Student: The target is a bacterial SUF system Fe-S cluster assembly protein: MENKEENSTTYLQLESEILKVIKEVFDPEIPVNVYDLGLIYEIDVDDYNNVDIKMTLTAPNCPVADSMPNEVKEKVKAVEGVNNVNIEMVFDPPWSASMMSEEAKLVLGYL

The starting nanobody, numbered sequentially, is: EVQLVESGGGLVQPGGSLRLSCTTSTSIGSVFYMGWYRQAPGKQRELVASIIGTGSTNYADSMKGRFTISRDNARNTVFLEMNNLTTEDTAVYYCNAKLLGEGGGVEQYWGQGTQVTVSS

The two are predicted to dock like this:
């Protein structure tokens, strides 16, 4: 009983910290963080604090984007309490501008 | 459809300066991203500098303080001012533009490149 309630609180706190560090990672071309750009499709934290992230790119053949998934992985792995981190690169559905936050659209001059 | 034409490359001595230009065939107002990239022989293409629709700029860490990106919307042109050049700056420099297609995806276009050679 206590473990269930403590685990629920821990998951919420952990997800919040994971999101915080993801927002520190920027696209290497477009100066917007990967979360606001809409590149993070899923964040899943299991009962053992293993983190699975599904993420994409604004275009599949970006020549300078190879380091971005590794930076996300490293930032999330550094969060206290996180066990393993897995990044799955996905391209279905394809990214589109509608996935950006309103703040990101304003920064880019796109409304 | 969209064409990018780079110019301003050439041979320059170490410590010298060059100004690269990239002229687009479409209004810059339709383009949310303009970037300068470079590729030296045997190396991967790397970002040098970019400018977005609001005019905000971004630079690769190794270029800080030496290179400046700017744009002239009236001429549909983006510039790269390169100062204090070294032999390590020798590369083909490419202009890239990104705009949104009808489906909301990114359409991007590349110029053919302009050669910059830094040699004494």

Tutor: The structures and binding effects here, however believable, are computed and not measured.

Student: What does G104F do? The binder's Gly104, in CDR3, forms a backbone-to-backbone hydrogen bond with the target's Ala97.

Tutor: The candidate underperforms the starting design in silico, so the start remains our baseline. No reliable pose emerges. Perhaps the loop needs glycine's flexibility, or has no room for a ring.

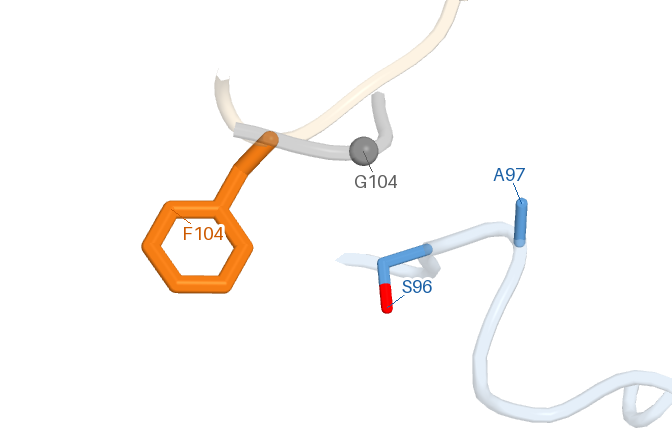
G104F overlaid on the earlier pose near Ser96 and Ala97, with the old side chain gray, the new one orange and target residues blue. Here and below, any dashes link polar atoms that lie close in one sampled model; the text counts only contacts that most of the models share.

Student: And I52V? Ile52 in CDR2 rests against the target's Pro31, Val107 and Leu108.

Tutor: Predicted affinity increases, and this becomes the baseline. Valine keeps Pro31 and Leu108 but gives up Val107. One carbon smaller, it may fit this hydrophobic spot more comfortably.

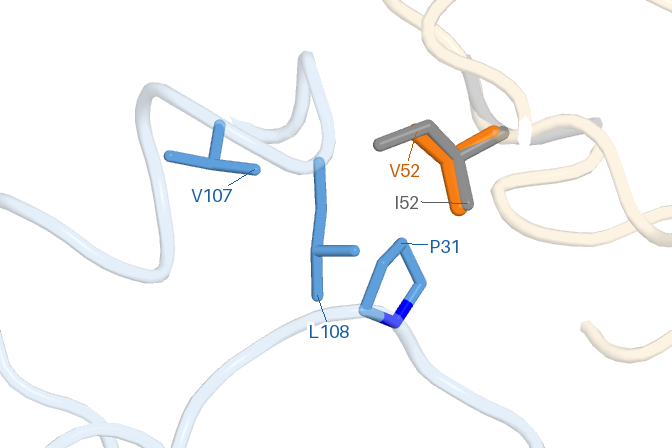
I52V with the target's Pro31, Val107 and Leu108.

Student: What about L100F, where the CDR3 leucine touches the target's Ala97 and Tyr110?

Tutor: It outperforms the baseline in silico and is kept. Phe100 adds the target's Trp95 and Met100 to those contacts, so the broad ring probably covers this nonpolar patch more fully. Elsewhere, the binder's Gly103 gains a backbone hydrogen bond to Ser96, while its Gly53 loses one to Leu108.

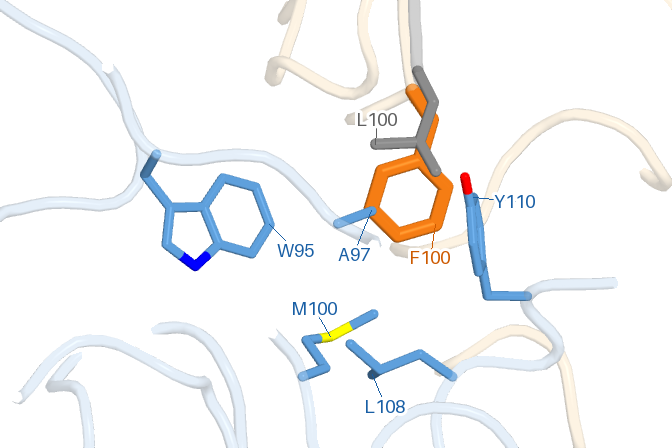
L100F among the target's Trp95, Ala97, Met100, Leu108 and Tyr110.

Student: Tyr33 in CDR1 lies against the target's Glu29 and Ile30. How does Y33D fare?

Tutor: Predicted affinity decreases sharply. Asp33 makes no lasting contact, the target's Glu29 loses its hydrogen bond with Tyr37 and its salt bridge with Lys98, and the Gly103 bond goes too. Losing the ring likely removes important packing, and a negative charge beside Glu29 may add repulsion.

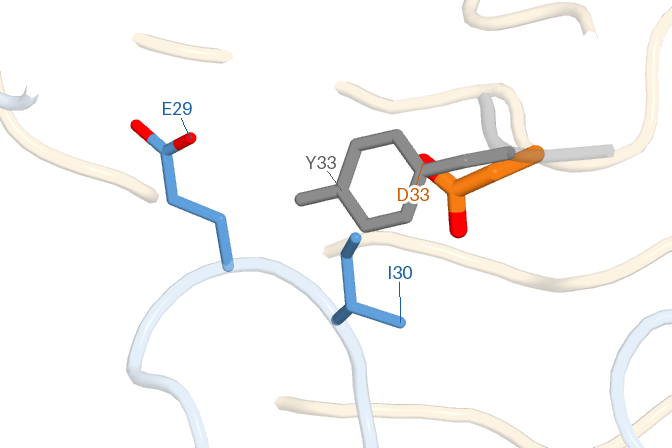
Y33D beside the target's Glu29 and Ile30.

Student: Ser50 in CDR2 only grazes the target's Glu29. What happens with S50H?

Tutor: That candidate underperforms badly in silico, and its placement is uncertain. Histidine may be too bulky for the space beside Glu29.

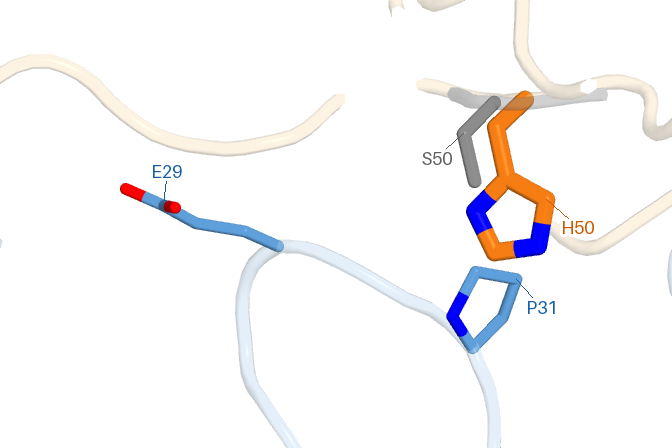
S50H near the target's Glu29 and Pro31.

Student: And F32P in CDR1? In this baseline, Phe32 leans on the target's Leu108.

Tutor: Predicted affinity decreases. Proline hardly reaches Leu108. The binder's Gly53 regains its bond, and Phe100 picks up Ile30 and a backbone hydrogen bond to Tyr110, but Phe100 loses Ala97 and Gly103 loses Ser96. These rearrangements apparently cannot make up for the missing ring.

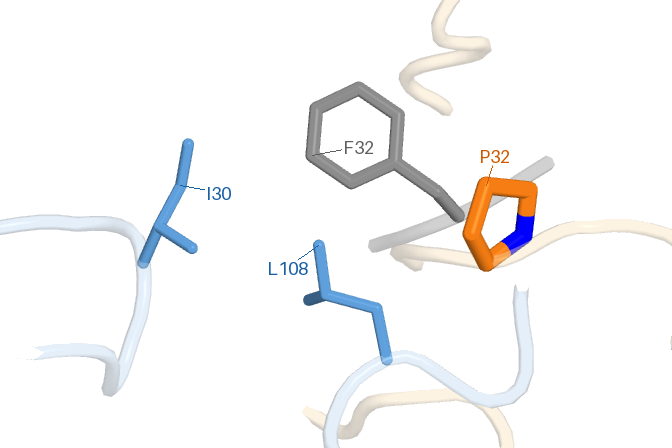
F32P with the target's Ile30 and Leu108.

Student: Thr54 in CDR2 touches the target's Val107 and hydrogen-bonds to its backbone. What does T54D give?

Tutor: An increase in predicted affinity, so it joins the baseline. Asp54 still touches Val107, and the hydrogen bond now runs between the two backbones. Aspartate often suits tight turns, so it may help the loop present its backbone.

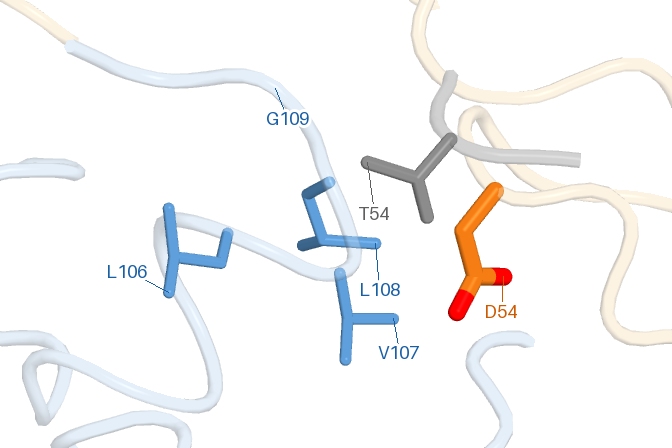
T54D alongside the target's Leu106, Val107, Leu108 and Gly109.

Student: How about F100W? The binder's Phe100 now contacts the target's Ala97, Met100, Leu108 and Tyr110.

Tutor: Predicted affinity is essentially unchanged, and phenylalanine stays. Tryptophan keeps those partners, adds Trp95 and hydrogen-bonds to Leu108's backbone, but the binder's Val106 loses its own contact with Trp95. The gains and loss may cancel.

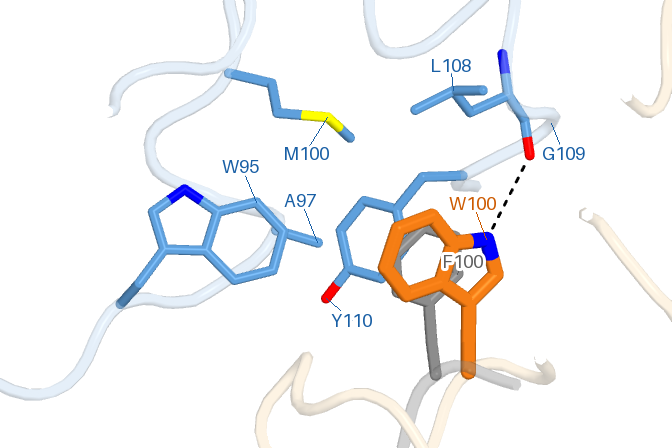
F100W among the target's Trp95, Ala97, Met100, Leu108, Gly109 and Tyr110.

Student: Gly53 in CDR2 just brushes the target's Val107. What comes of G53F?

Tutor: The candidate outperforms the baseline in silico and replaces it. Phe53 settles against Leu108 and Gly109, probably burying surface that glycine, lacking a side chain, leaves uncovered.

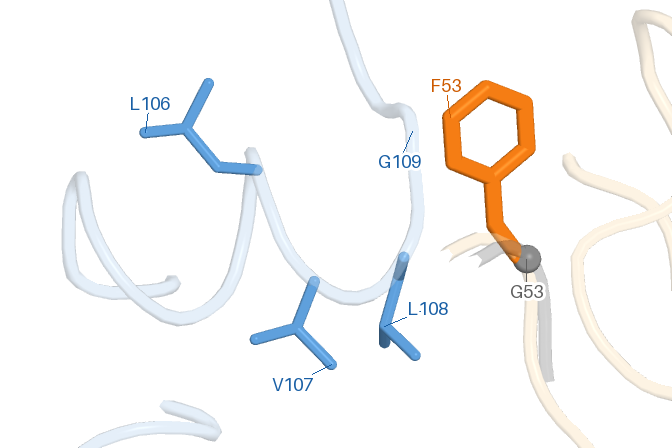
G53F beside the target's Leu106, Val107, Leu108 and Gly109.

Student: What about K98Y? Lys98 in CDR3 forms the salt bridge with the target's Glu29.

Tutor: Predicted affinity decreases steeply, and no dependable pose is found. Tyrosine is neutral and bulkier, so it likely leaves Glu29 without a countercharge and may crowd it.

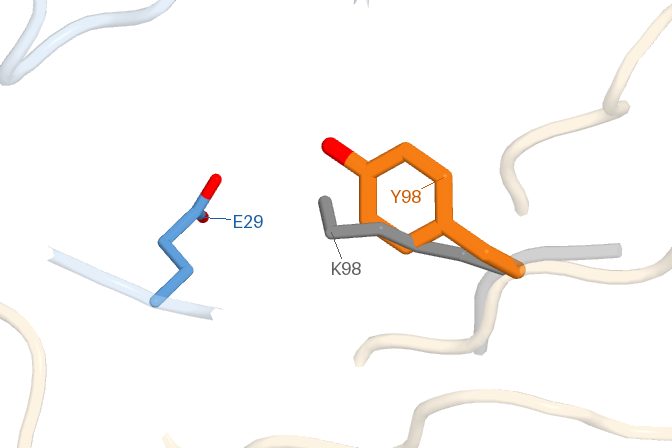
K98Y overlaid on the earlier pose by the target's Glu29.

Student: And V52W, where the binder's valine sits against the target's Pro31 and Leu108?

Tutor: It underperforms by a wide margin in silico, with no trustworthy binding position. Since valine also beats isoleucine, space here appears tight, and tryptophan probably overfills it.

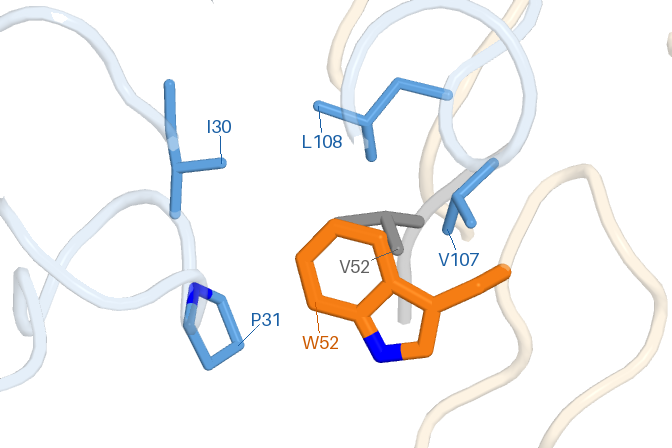
V52W with the target's Ile30, Pro31, Val107 and Leu108.

Student: What does F100L do in this baseline, where the ring contacts the target's Ala97, Met100, Leu108 and Tyr110?

Tutor: It brings a large decrease in predicted affinity. Leucine holds only Ala97 and Tyr110. As in the earlier comparison, it seems too small to span the patch.

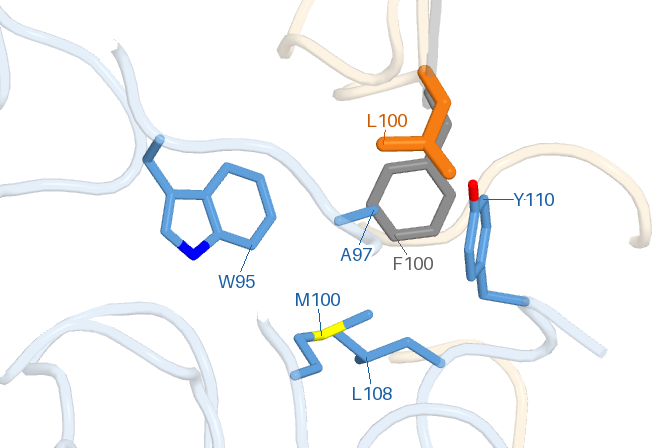
F100L among the target's Trp95, Ala97, Met100, Leu108 and Tyr110.

Student: Ser56 in CDR2 makes only glancing contact with the target's Pro31. How does S56T compare?

Tutor: It underperforms in silico, so serine stays. Threonine does pack against Pro31, so the contacts don't explain the decline.

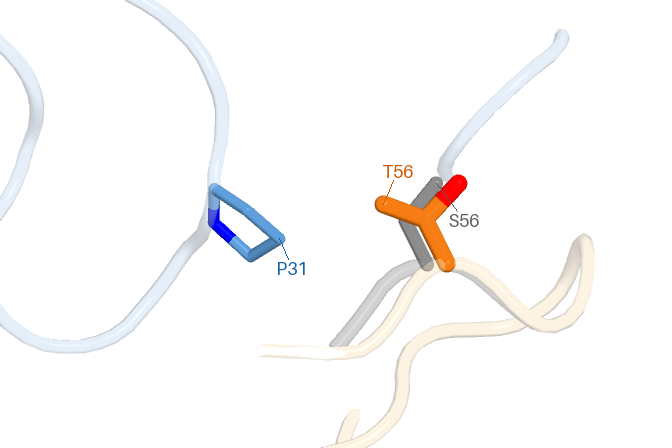
S56T next to the target's Pro31.

Student: And F100Y, which adds a hydroxyl to the ring touching the target's Ala97, Met100, Leu108 and Tyr110?

Tutor: Predicted affinity decreases greatly, and the pose is unresolved. Tryptophan is tolerated, so bulk alone is an unlikely cause. The hydroxyl at the ring's tip may clash or be buried without a partner.

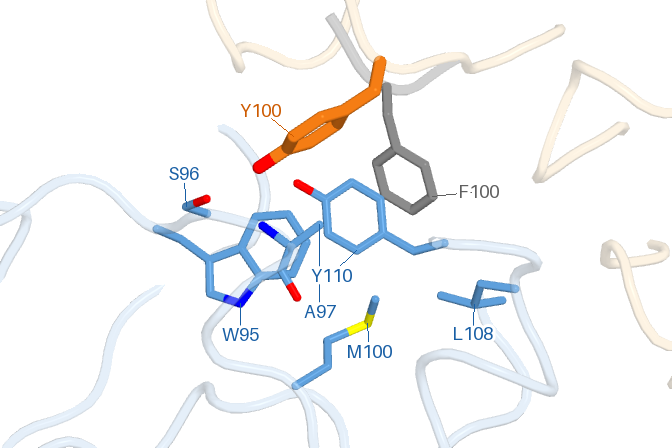
F100Y overlaid on the earlier pose near the target's Trp95, Ser96, Ala97, Met100, Leu108 and Tyr110.

Student: What happens with Y33P, replacing the tyrosine that lies on the target's Glu29 and Ile30?

Tutor: The candidate heavily underperforms in silico and has no convincing pose. Like aspartate, proline removes the aromatic ring, which suggests that its packing matters. Proline may also distort the backbone.

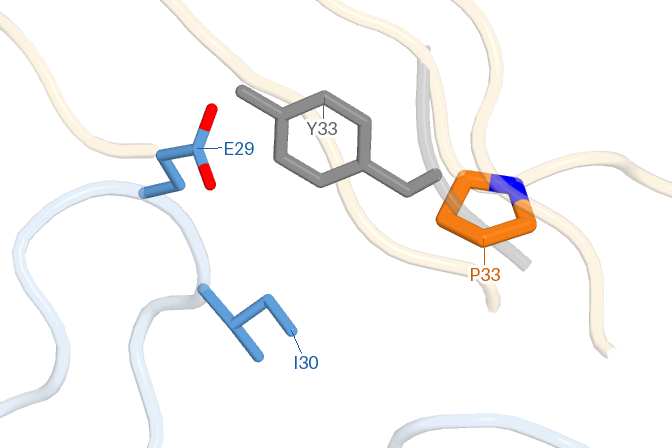
Y33P overlaid on the earlier pose beside the target's Glu29 and Ile30.

Student: How does F100V fare, with valine replacing the ring against the target's Ala97, Met100, Leu108 and Tyr110?

Tutor: Predicted affinity decreases markedly. The nanobody adopts a different pose, with Val100 against the target's Glu29, Ile30 and Pro31. Valine is presumably too short to anchor the original patch.

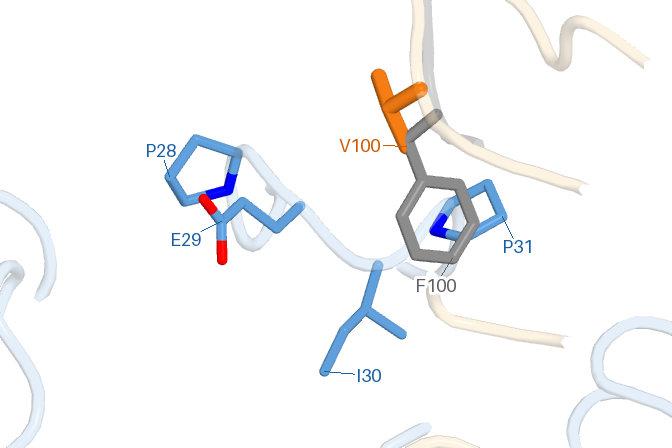
F100V with the old binder overlaid on the new pose, near the target's Pro28, Glu29, Ile30 and Pro31.

Student: And D54N? The binder's Asp54 touches the target's Val107, and their backbones share a hydrogen bond.

Tutor: The two are about level in silico, so aspartate stays. Asparagine preserves both interactions, suggesting that shape or turn preference matters more here than negative charge.

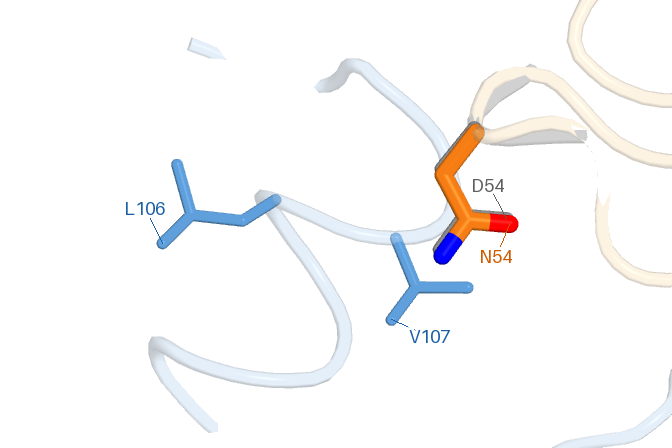
D54N beside the target's Leu106 and Val107.

Student: Which design is best overall?

Tutor: The one carrying I52V/G53F/T54D/L100F, which far outperforms the start in silico and has a confidently predicted interface: EVQLVESGGGLVQPGGSLRLSCTTSTSIGSVFYMGWYRQAPGKQRELVASIVFDGSTNYADSMKGRFTISRDNARNTVFLEMNNLTTEDTAVYYCNAKLFGEGGGVEQYWGQGTQVTVSS

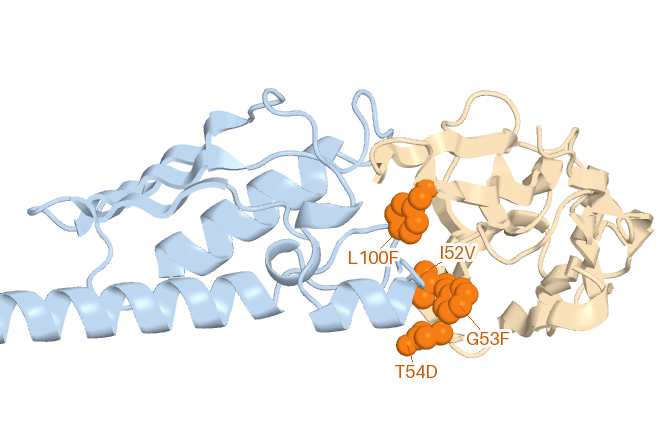
The final complex, with the target pale blue, the binder pale orange and side chains that differ from the start as orange spheres.

Student: What does this target want from a binder?

Tutor: The predictions favor keeping the target's Glu29 well partnered. The binder's Lys98 supplies a positive charge, Tyr33 an aromatic face that also covers Ile30, and framework Tyr37 a hydrogen bond. Small Ser50 bonds to Glu29's backbone, and Asn58 to that of the target's Pro28.

Around the target's Leu108, they favor fitted hydrophobic packing: compact valine at binder position 52, phenylalanine at 32 and 53, and phenylalanine or tryptophan at 100, reaching Ala97, Met100 and Tyr110. Aspartate or asparagine at 54 suits the backbone bond to Val107. In CDR3, Gly103 and Gly104 make backbone bonds to the target's Ser96 and Ala97, while the binder's Val106 covers Thr58 and Trp95.

They disfavor bulky side chains at binder positions 50, 52 and 104, proline at 32 or 33, aspartate at 33, threonine at 56, tyrosine at 98, and leucine, valine or tyrosine at 100. An extra contact does not by itself raise predicted affinity, so each side chain should suit the space and chemistry around it.